Biochemist: The target is the chaperone NapD from Gammaproteobacteria: MNICSAIVHAKPEMAGVVRTDLERFPGVEIHGGVEEGKLIVTLEGENDDALADTMAEFNDVTGVINTVMIYHYCAEESADEEVSK

The starting design is an antibody Fv: VH: EVQLVQSGAEVKKPGSSVKVSCKASGYTLNNYAISWVRQAPGQGLEWMGVIDFTSGRTNYAQKFQGRVTITADESTSTAYMELSSLRSEDTAVYYCARHPILGPEFVTYWGQGTLVTVSS VL: NFMLTQPHSVSESPGKTVTISCTRSSGSIALFAVQWYQQRPGSAPTTVIYENDERPSGVPDRFSGSIDSSSNSASLTISGLKTEDEADYYCQSHSLSSGSDVFGGGTKLTVL

In silico complex, binder last:
């Protein structure tokens, strides 16, 4: 499970609609910034390719100006990896 | 204000290990990551690895994989970086840096640095 | 993986303007937030620009950041140069594929 945080800049008048549309993506949570049009988003996905695909799709959402990734780290649980077989 | 206070300078022999601490104070309101970055004398900044402070999950630079261990103690707001099998080229200032993941301000804050000298 | 390339050094006179470039070798500069750090001799780095063009509280507005997608680069611009601006400057971005921070090689700014 990989996690990143991003800022989605939206036209202020469309921020509520953008929030609703972004929340339809799997693994996406909105943590604030809607009133400023600077939506703070976390994405969880199975791998980095899935995260990249989702982030690219944000720019196709009506009302989005741009999307900028702030930070990324691998959040995979090591216990499952240590159980070999 | 957010402050990162690191443990003091160390002098180590080749083949030994060093463990540097980084205590965060001020605000602990959101999820954040602690990264470790070193700087050899006269050189640039080199990323070593990161820990998600809340989950304890880590990611290490390939160069240090197998020699570096980054841990966190949430109860004391302290992260640790341990580097083993020290060599003279590990002589550097070691920095911790805090990355806010959830904002509202995404400013990286740096610790003061810890000089580690590896000499025979 | 990718590299962030900065000039090794730049110099300029007090009161003038300098621009330090940071070119990303692969992947889009615009997709991942760029930070700029100032490091004075003997000191830890401090953030002067985050999120491409934002200033932390306390950083003068003569510091500015920008992105140019056509050259795939970021820039730090310092206007009204002061002698206290003499420092090393590092750009930093993030690698999604390796999950790591990537630093530019650093630029020594001399104010003559």

How does it sit?

Structural biologist: Every structure and outcome here is predicted, and none is measured. I mark binder residues HC or LC, for heavy or light chain, and leave NapD's unmarked, numbering each chain sequentially.

LC L31 and LC A33 form backbone hydrogen bonds with M69, in a NapD strand. HC F106 lies against I7, I40 and I70, other heavy-chain residues meet Y71 and Y73, and LC E51 forms a salt bridge with K38.

Biochemist: The first candidate pairs HC V50→D, where valine touches Y71, with LC F32→L, where phenylalanine touches M55 and M69. Would it lose grip?

Structural biologist: Yes, its predicted grip loosens, and no reliable pose emerges. A charge beside Y71 or less cover for the methionines could be responsible. The start remains the working design.

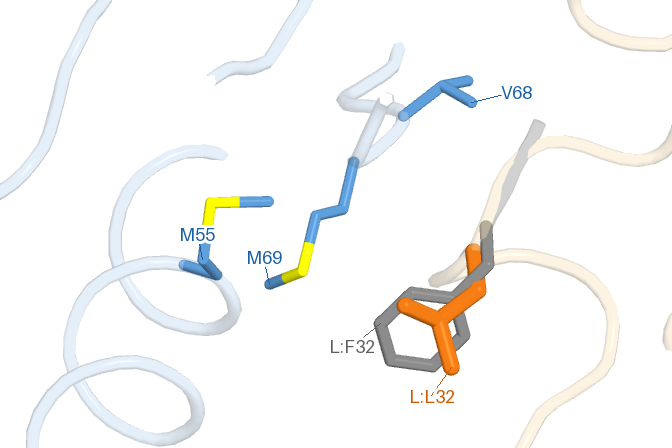
LC F32→L beside M55, V68 and M69, with the old side chain gray, the new one orange and target residues blue. Here and below, any dashes link polar atoms that lie close in one sampled model; the text follows the consensus of the predictions, so the two can differ.

Biochemist: LC A33 touches I70 besides bonding to M69. How does LC A33→V rank against the working design?

Structural biologist: The candidate appears stronger in the predictions and becomes the working design. Valine keeps both contacts and adds V68, so its branched side chain probably fills spare room along the strand. Elsewhere, HC R57 reaches Y73 and LC H94 bonds to the I70 backbone, while LC E51 leaves I70.

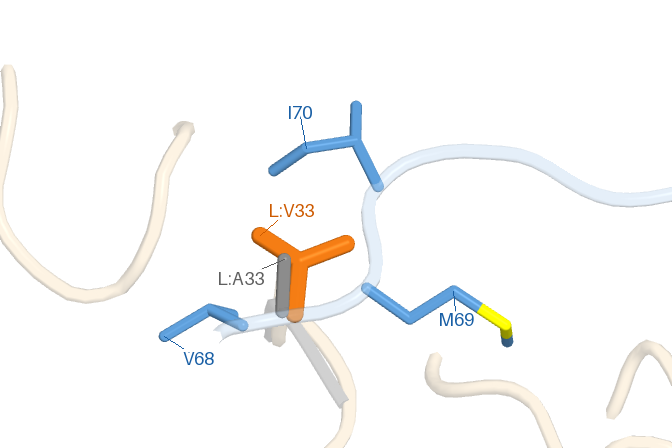
LC A33→V with target V68, M69 and I70.

Biochemist: Along with that bond, LC H94 touches M69. Does LC H94→F strengthen binding?

Structural biologist: No, predicted binding weakens. Phenylalanine touches M69 and H72 but cannot make the hydrogen bond. The smaller, polar histidine may suit this stretch of backbone better.

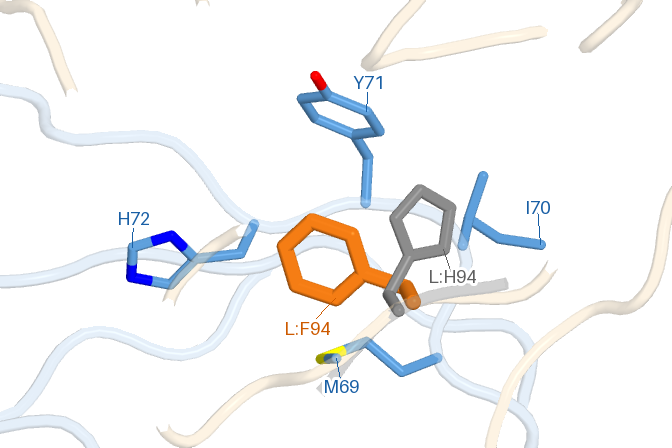
LC H94→F with target M69, I70, Y71 and H72.

Biochemist: Suppose LC H94→F comes with LC L31→M, where leucine bonds to M69 through its backbone. Would that lose grip?

Structural biologist: Yes, the modelled grip loosens. Methionine keeps the backbone bond and reaches M55, while phenylalanine meets M69, Y71 and H72 without bonding to I70. Losing histidine is the likely cost, since that alone is unfavorable.

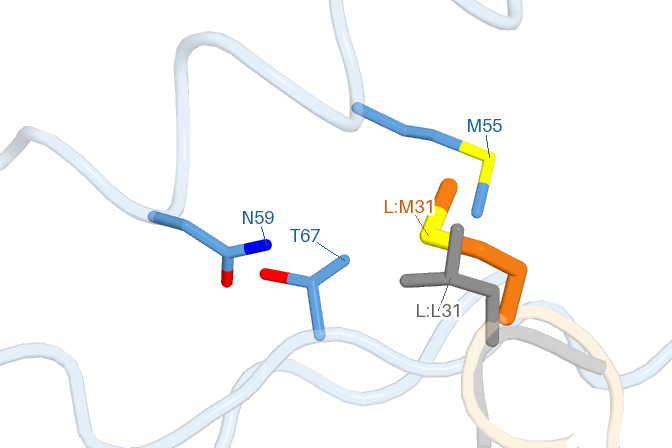
LC L31→M with target M55, N59 and T67.

Biochemist: HC S55 only grazes Y73. Which binds more strongly, HC S55→W with LC H94→F, or the working design?

Structural biologist: The working design, by prediction. Tryptophan spreads over I3, T42 and Y73, and phenylalanine again meets M69, Y71 and H72. The added surface apparently fails to make up for replacing histidine.

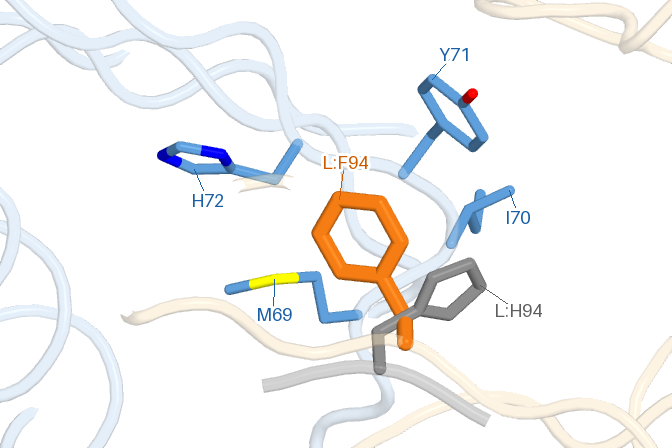
LC H94→F beside target M69, I70, Y71 and H72.

Biochemist: HC R57 rests against Y73 and A75, and LC S97 brushes D48. Does HC R57→E with LC S97→R strengthen binding?

Structural biologist: No, computed binding gets far weaker. One substitution reverses a charge and the other adds one, but without a dependable pose the contacts cannot explain the loss.

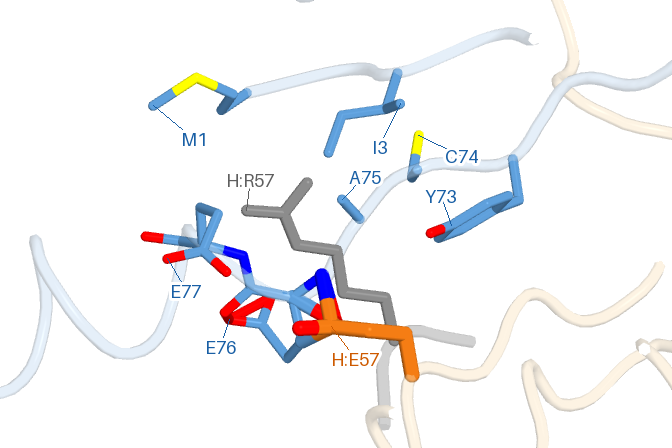
HC R57→E with target residues including Y73, A75, E76 and E77.

Biochemist: HC D52 touches and hydrogen-bonds to Y73, and HC F106 covers I7, I40 and I70. Would HC D52→V with HC F106→I lose grip?

Structural biologist: Yes, the expected grip loosens greatly, and the binder has no trustworthy placement. Valine's side chain cannot hydrogen-bond, and isoleucine may not span the patch as a ring does. Either could matter.

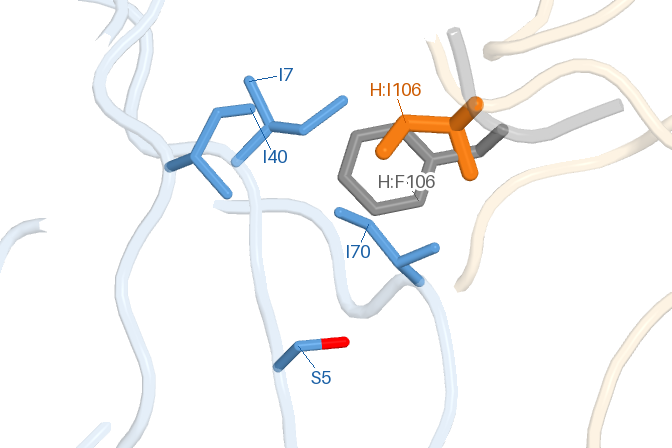
HC F106→I with target S5, I7, I40 and I70.

Biochemist: HC T58 hardly reaches C74, while LC L96 nestles among D48, L51, A52, M69 and H72. How does HC T58→I with LC L96→Y rank?

Structural biologist: The working design is predicted to bind far more strongly. The candidate's pose is uncertain. Tyrosine may be too bulky for leucine's niche between helix and strand, though neither substitution is tested alone.

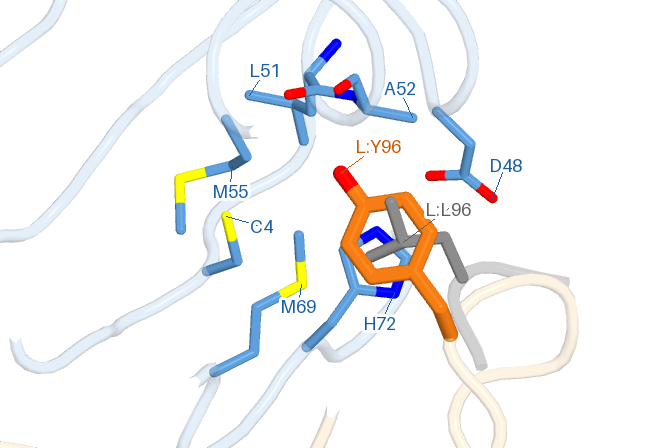
LC L96→Y with target residues including D48, L51, A52, M69 and H72.

Biochemist: Does HC F106→Y alone, at the ring covering I7, I40 and I70, strengthen binding?

Structural biologist: No, predicted binding becomes far weaker, with no convincing pose. Only a hydroxyl is added, which suggests that this greasy patch has little room for it or offers it no polar partner.

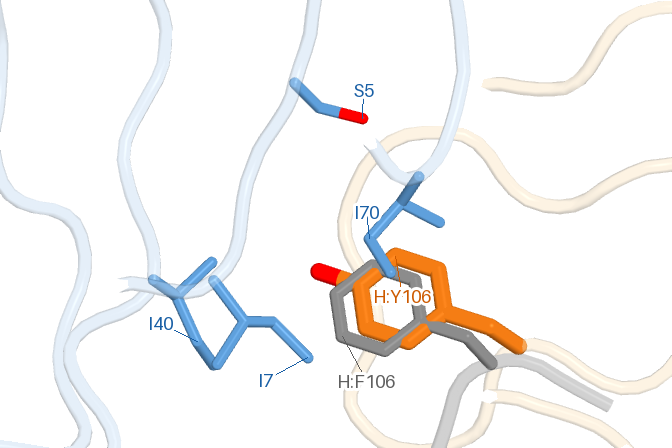
HC F106→Y with target S5, I7, I40 and I70.

Biochemist: Take HC R57→Y, at the contact with Y73 and A75, plus LC S95→F, where serine skims H72. Would that lose grip?

Structural biologist: Yes, the modelled grip is much looser, and no pose is clear enough to show why. Losing arginine or crowding the light-chain loop with a ring are both plausible causes.

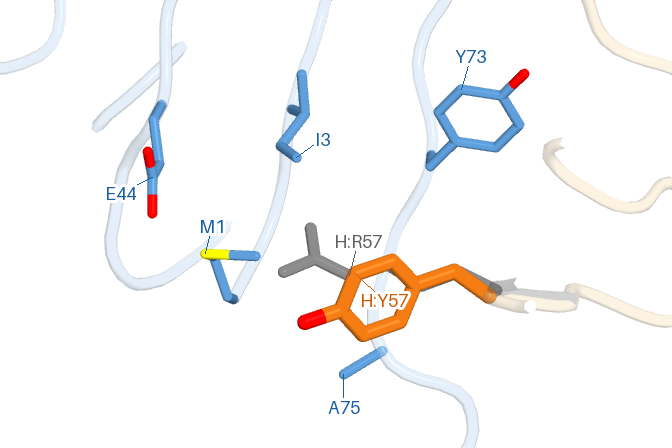
HC R57→Y with target residues including I3, Y73 and A75.

Biochemist: LC L31 has its backbone bond to M69, and LC S98 just brushes D48. How does LC L31→M with LC S98→R rank?

Structural biologist: The candidate is predicted to be stronger, and both substitutions join LC A33→V in the working design. Methionine keeps the bond and adds M55, arginine still only brushes D48, and HC R57 leaves A75. Flexible nonpolar contact with the helix may help, as may attraction between arginine and D48, but I cannot separate them.

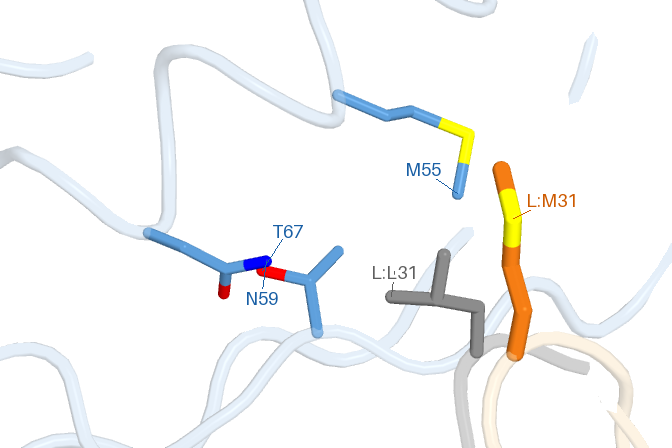
LC L31→M beside target M55, N59 and T67.

Biochemist: LC D101 makes only glancing contact with Y71. Does LC D101→S strengthen binding?

Structural biologist: No, computed binding stays about the same, so aspartate stays. Serine makes no lasting contact. HC T58 gains a backbone bond with C74 and HC H99 a hydrogen bond to Y71, while HC V50 leaves Y71. Those shifts may cancel out.

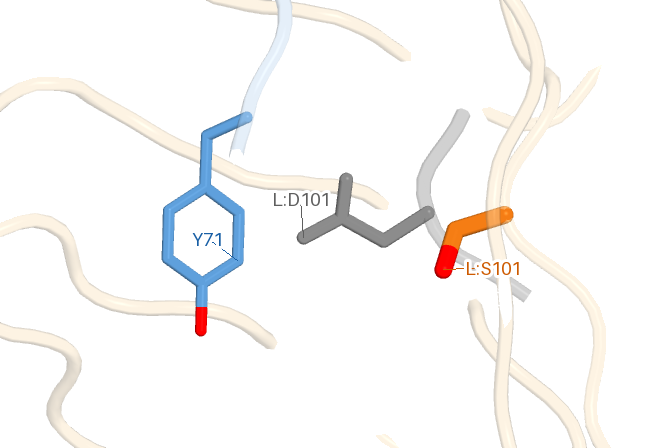
LC D101→S with target Y71.

Biochemist: HC D52 lies against Y73, and HC F106 against the isoleucine patch. Would HC D52→S with HC F106→Y lose grip?

Structural biologist: Yes, the predicted grip loosens sharply. Serine scarcely reaches Y73, and tyrosine keeps I7 and I70 but loses I40. Given its earlier result alone, tyrosine is the likelier cause, though serine may contribute.

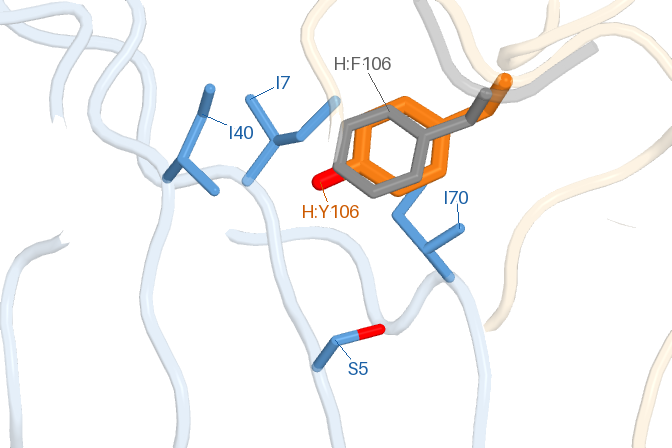
HC F106→Y beside target S5, I7, I40 and I70.

Biochemist: In the working design, HC D52 touches Y73 and HC S55 has no stable contact. How does HC D52→N with HC S55→W rank?

Structural biologist: The candidate appears stronger in the model, and both substitutions are carried forward. Asparagine stays against Y73, and tryptophan covers I3 and Y73. HC R57 regains A75, and HC N59 bonds to the C74 backbone. Asparagine keeps aspartate's shape without its charge, while the broad ring probably buries more surface, this time with LC H94 intact. The credit belongs to the pair.

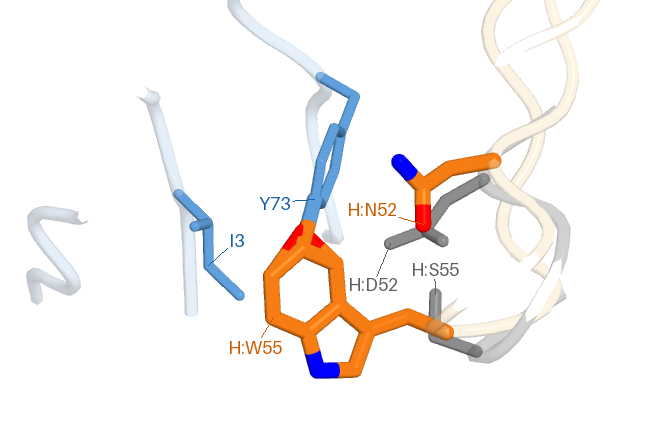
HC S55→W and HC D52→N with target I3 and Y73.

Biochemist: LC H94 now touches M69 and Y71, and LC S95 grazes M69 and H72. Does LC H94→Y with LC S95→D strengthen binding?

Structural biologist: No, predicted binding gets far weaker. Tyrosine touches H72 instead, and aspartate finds no steady partner. HC N59 loses its bond to C74, and LC L96 loses both A52 and its backbone bond to H72. Histidine has no I70 bond to lose here, so a larger ring may simply fit poorly, although the new charge could also disturb the loop.

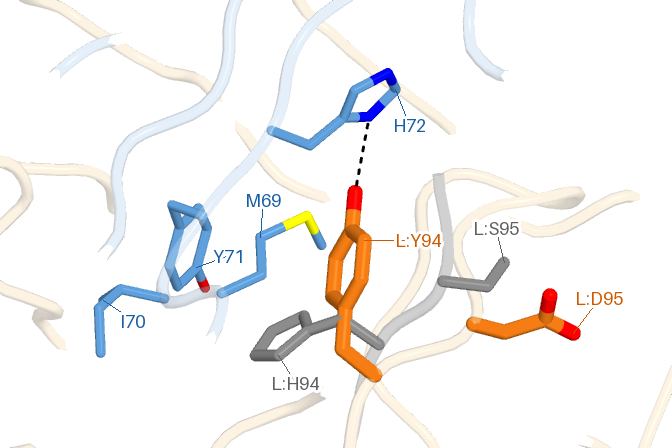
LC H94→Y and LC S95→D with target M69, I70, Y71 and H72.

Biochemist: Which design comes out best overall?

Structural biologist: The one carrying HC D52→N, HC S55→W, LC L31→M, LC A33→V and LC S98→R. It is predicted to bind far better than the start, with moderate confidence in its interface.

Its sequence is: VH: EVQLVQSGAEVKKPGSSVKVSCKASGYTLNNYAISWVRQAPGQGLEWMGVINFTWGRTNYAQKFQGRVTITADESTSTAYMELSSLRSEDTAVYYCARHPILGPEFVTYWGQGTLVTVSS VL: NFMLTQPHSVSESPGKTVTISCTRSSGSIAMFVVQWYQQRPGSAPTTVIYENDERPSGVPDRFSGSIDSSSNSASLTISGLKTEDEADYYCQSHSLSRGSDVFGGGTKLTVL

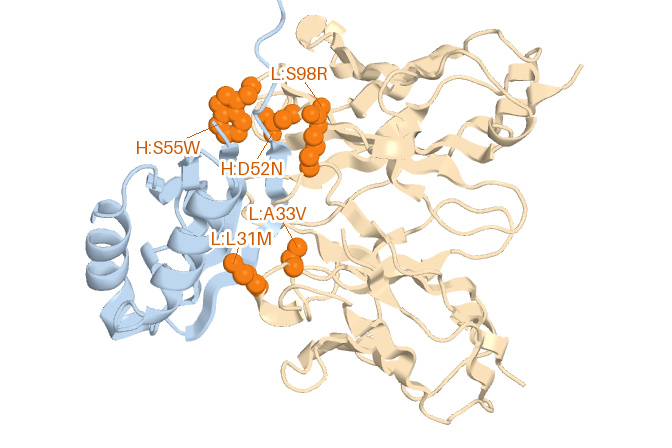
The final complex, with the target pale blue, the binder pale orange and side chains that differ from the start as orange spheres.

Biochemist: So what does NapD want from a binder?

Structural biologist: The predictions favor backbone pairing with M69 through LC positions 31 and 33, backed by nonpolar side chains. LC V33 against V68 and I70 is the only gain shown in isolation, while LC M31 reaches M55 and succeeds alongside LC R98. Around Y73 and I3, they favor compact, polar HC N52 together with broad, aromatic HC W55.

They also favor keeping phenylalanine at HC 106 on I7, I40 and I70, and histidine at LC 94 beside M69. Avoid a hydroxyl on the former and a larger ring at the latter. Nonpolar HC V50, LC F32 and LC L96, and positively charged HC R57, look worth preserving too, though that evidence comes only from paired substitutions.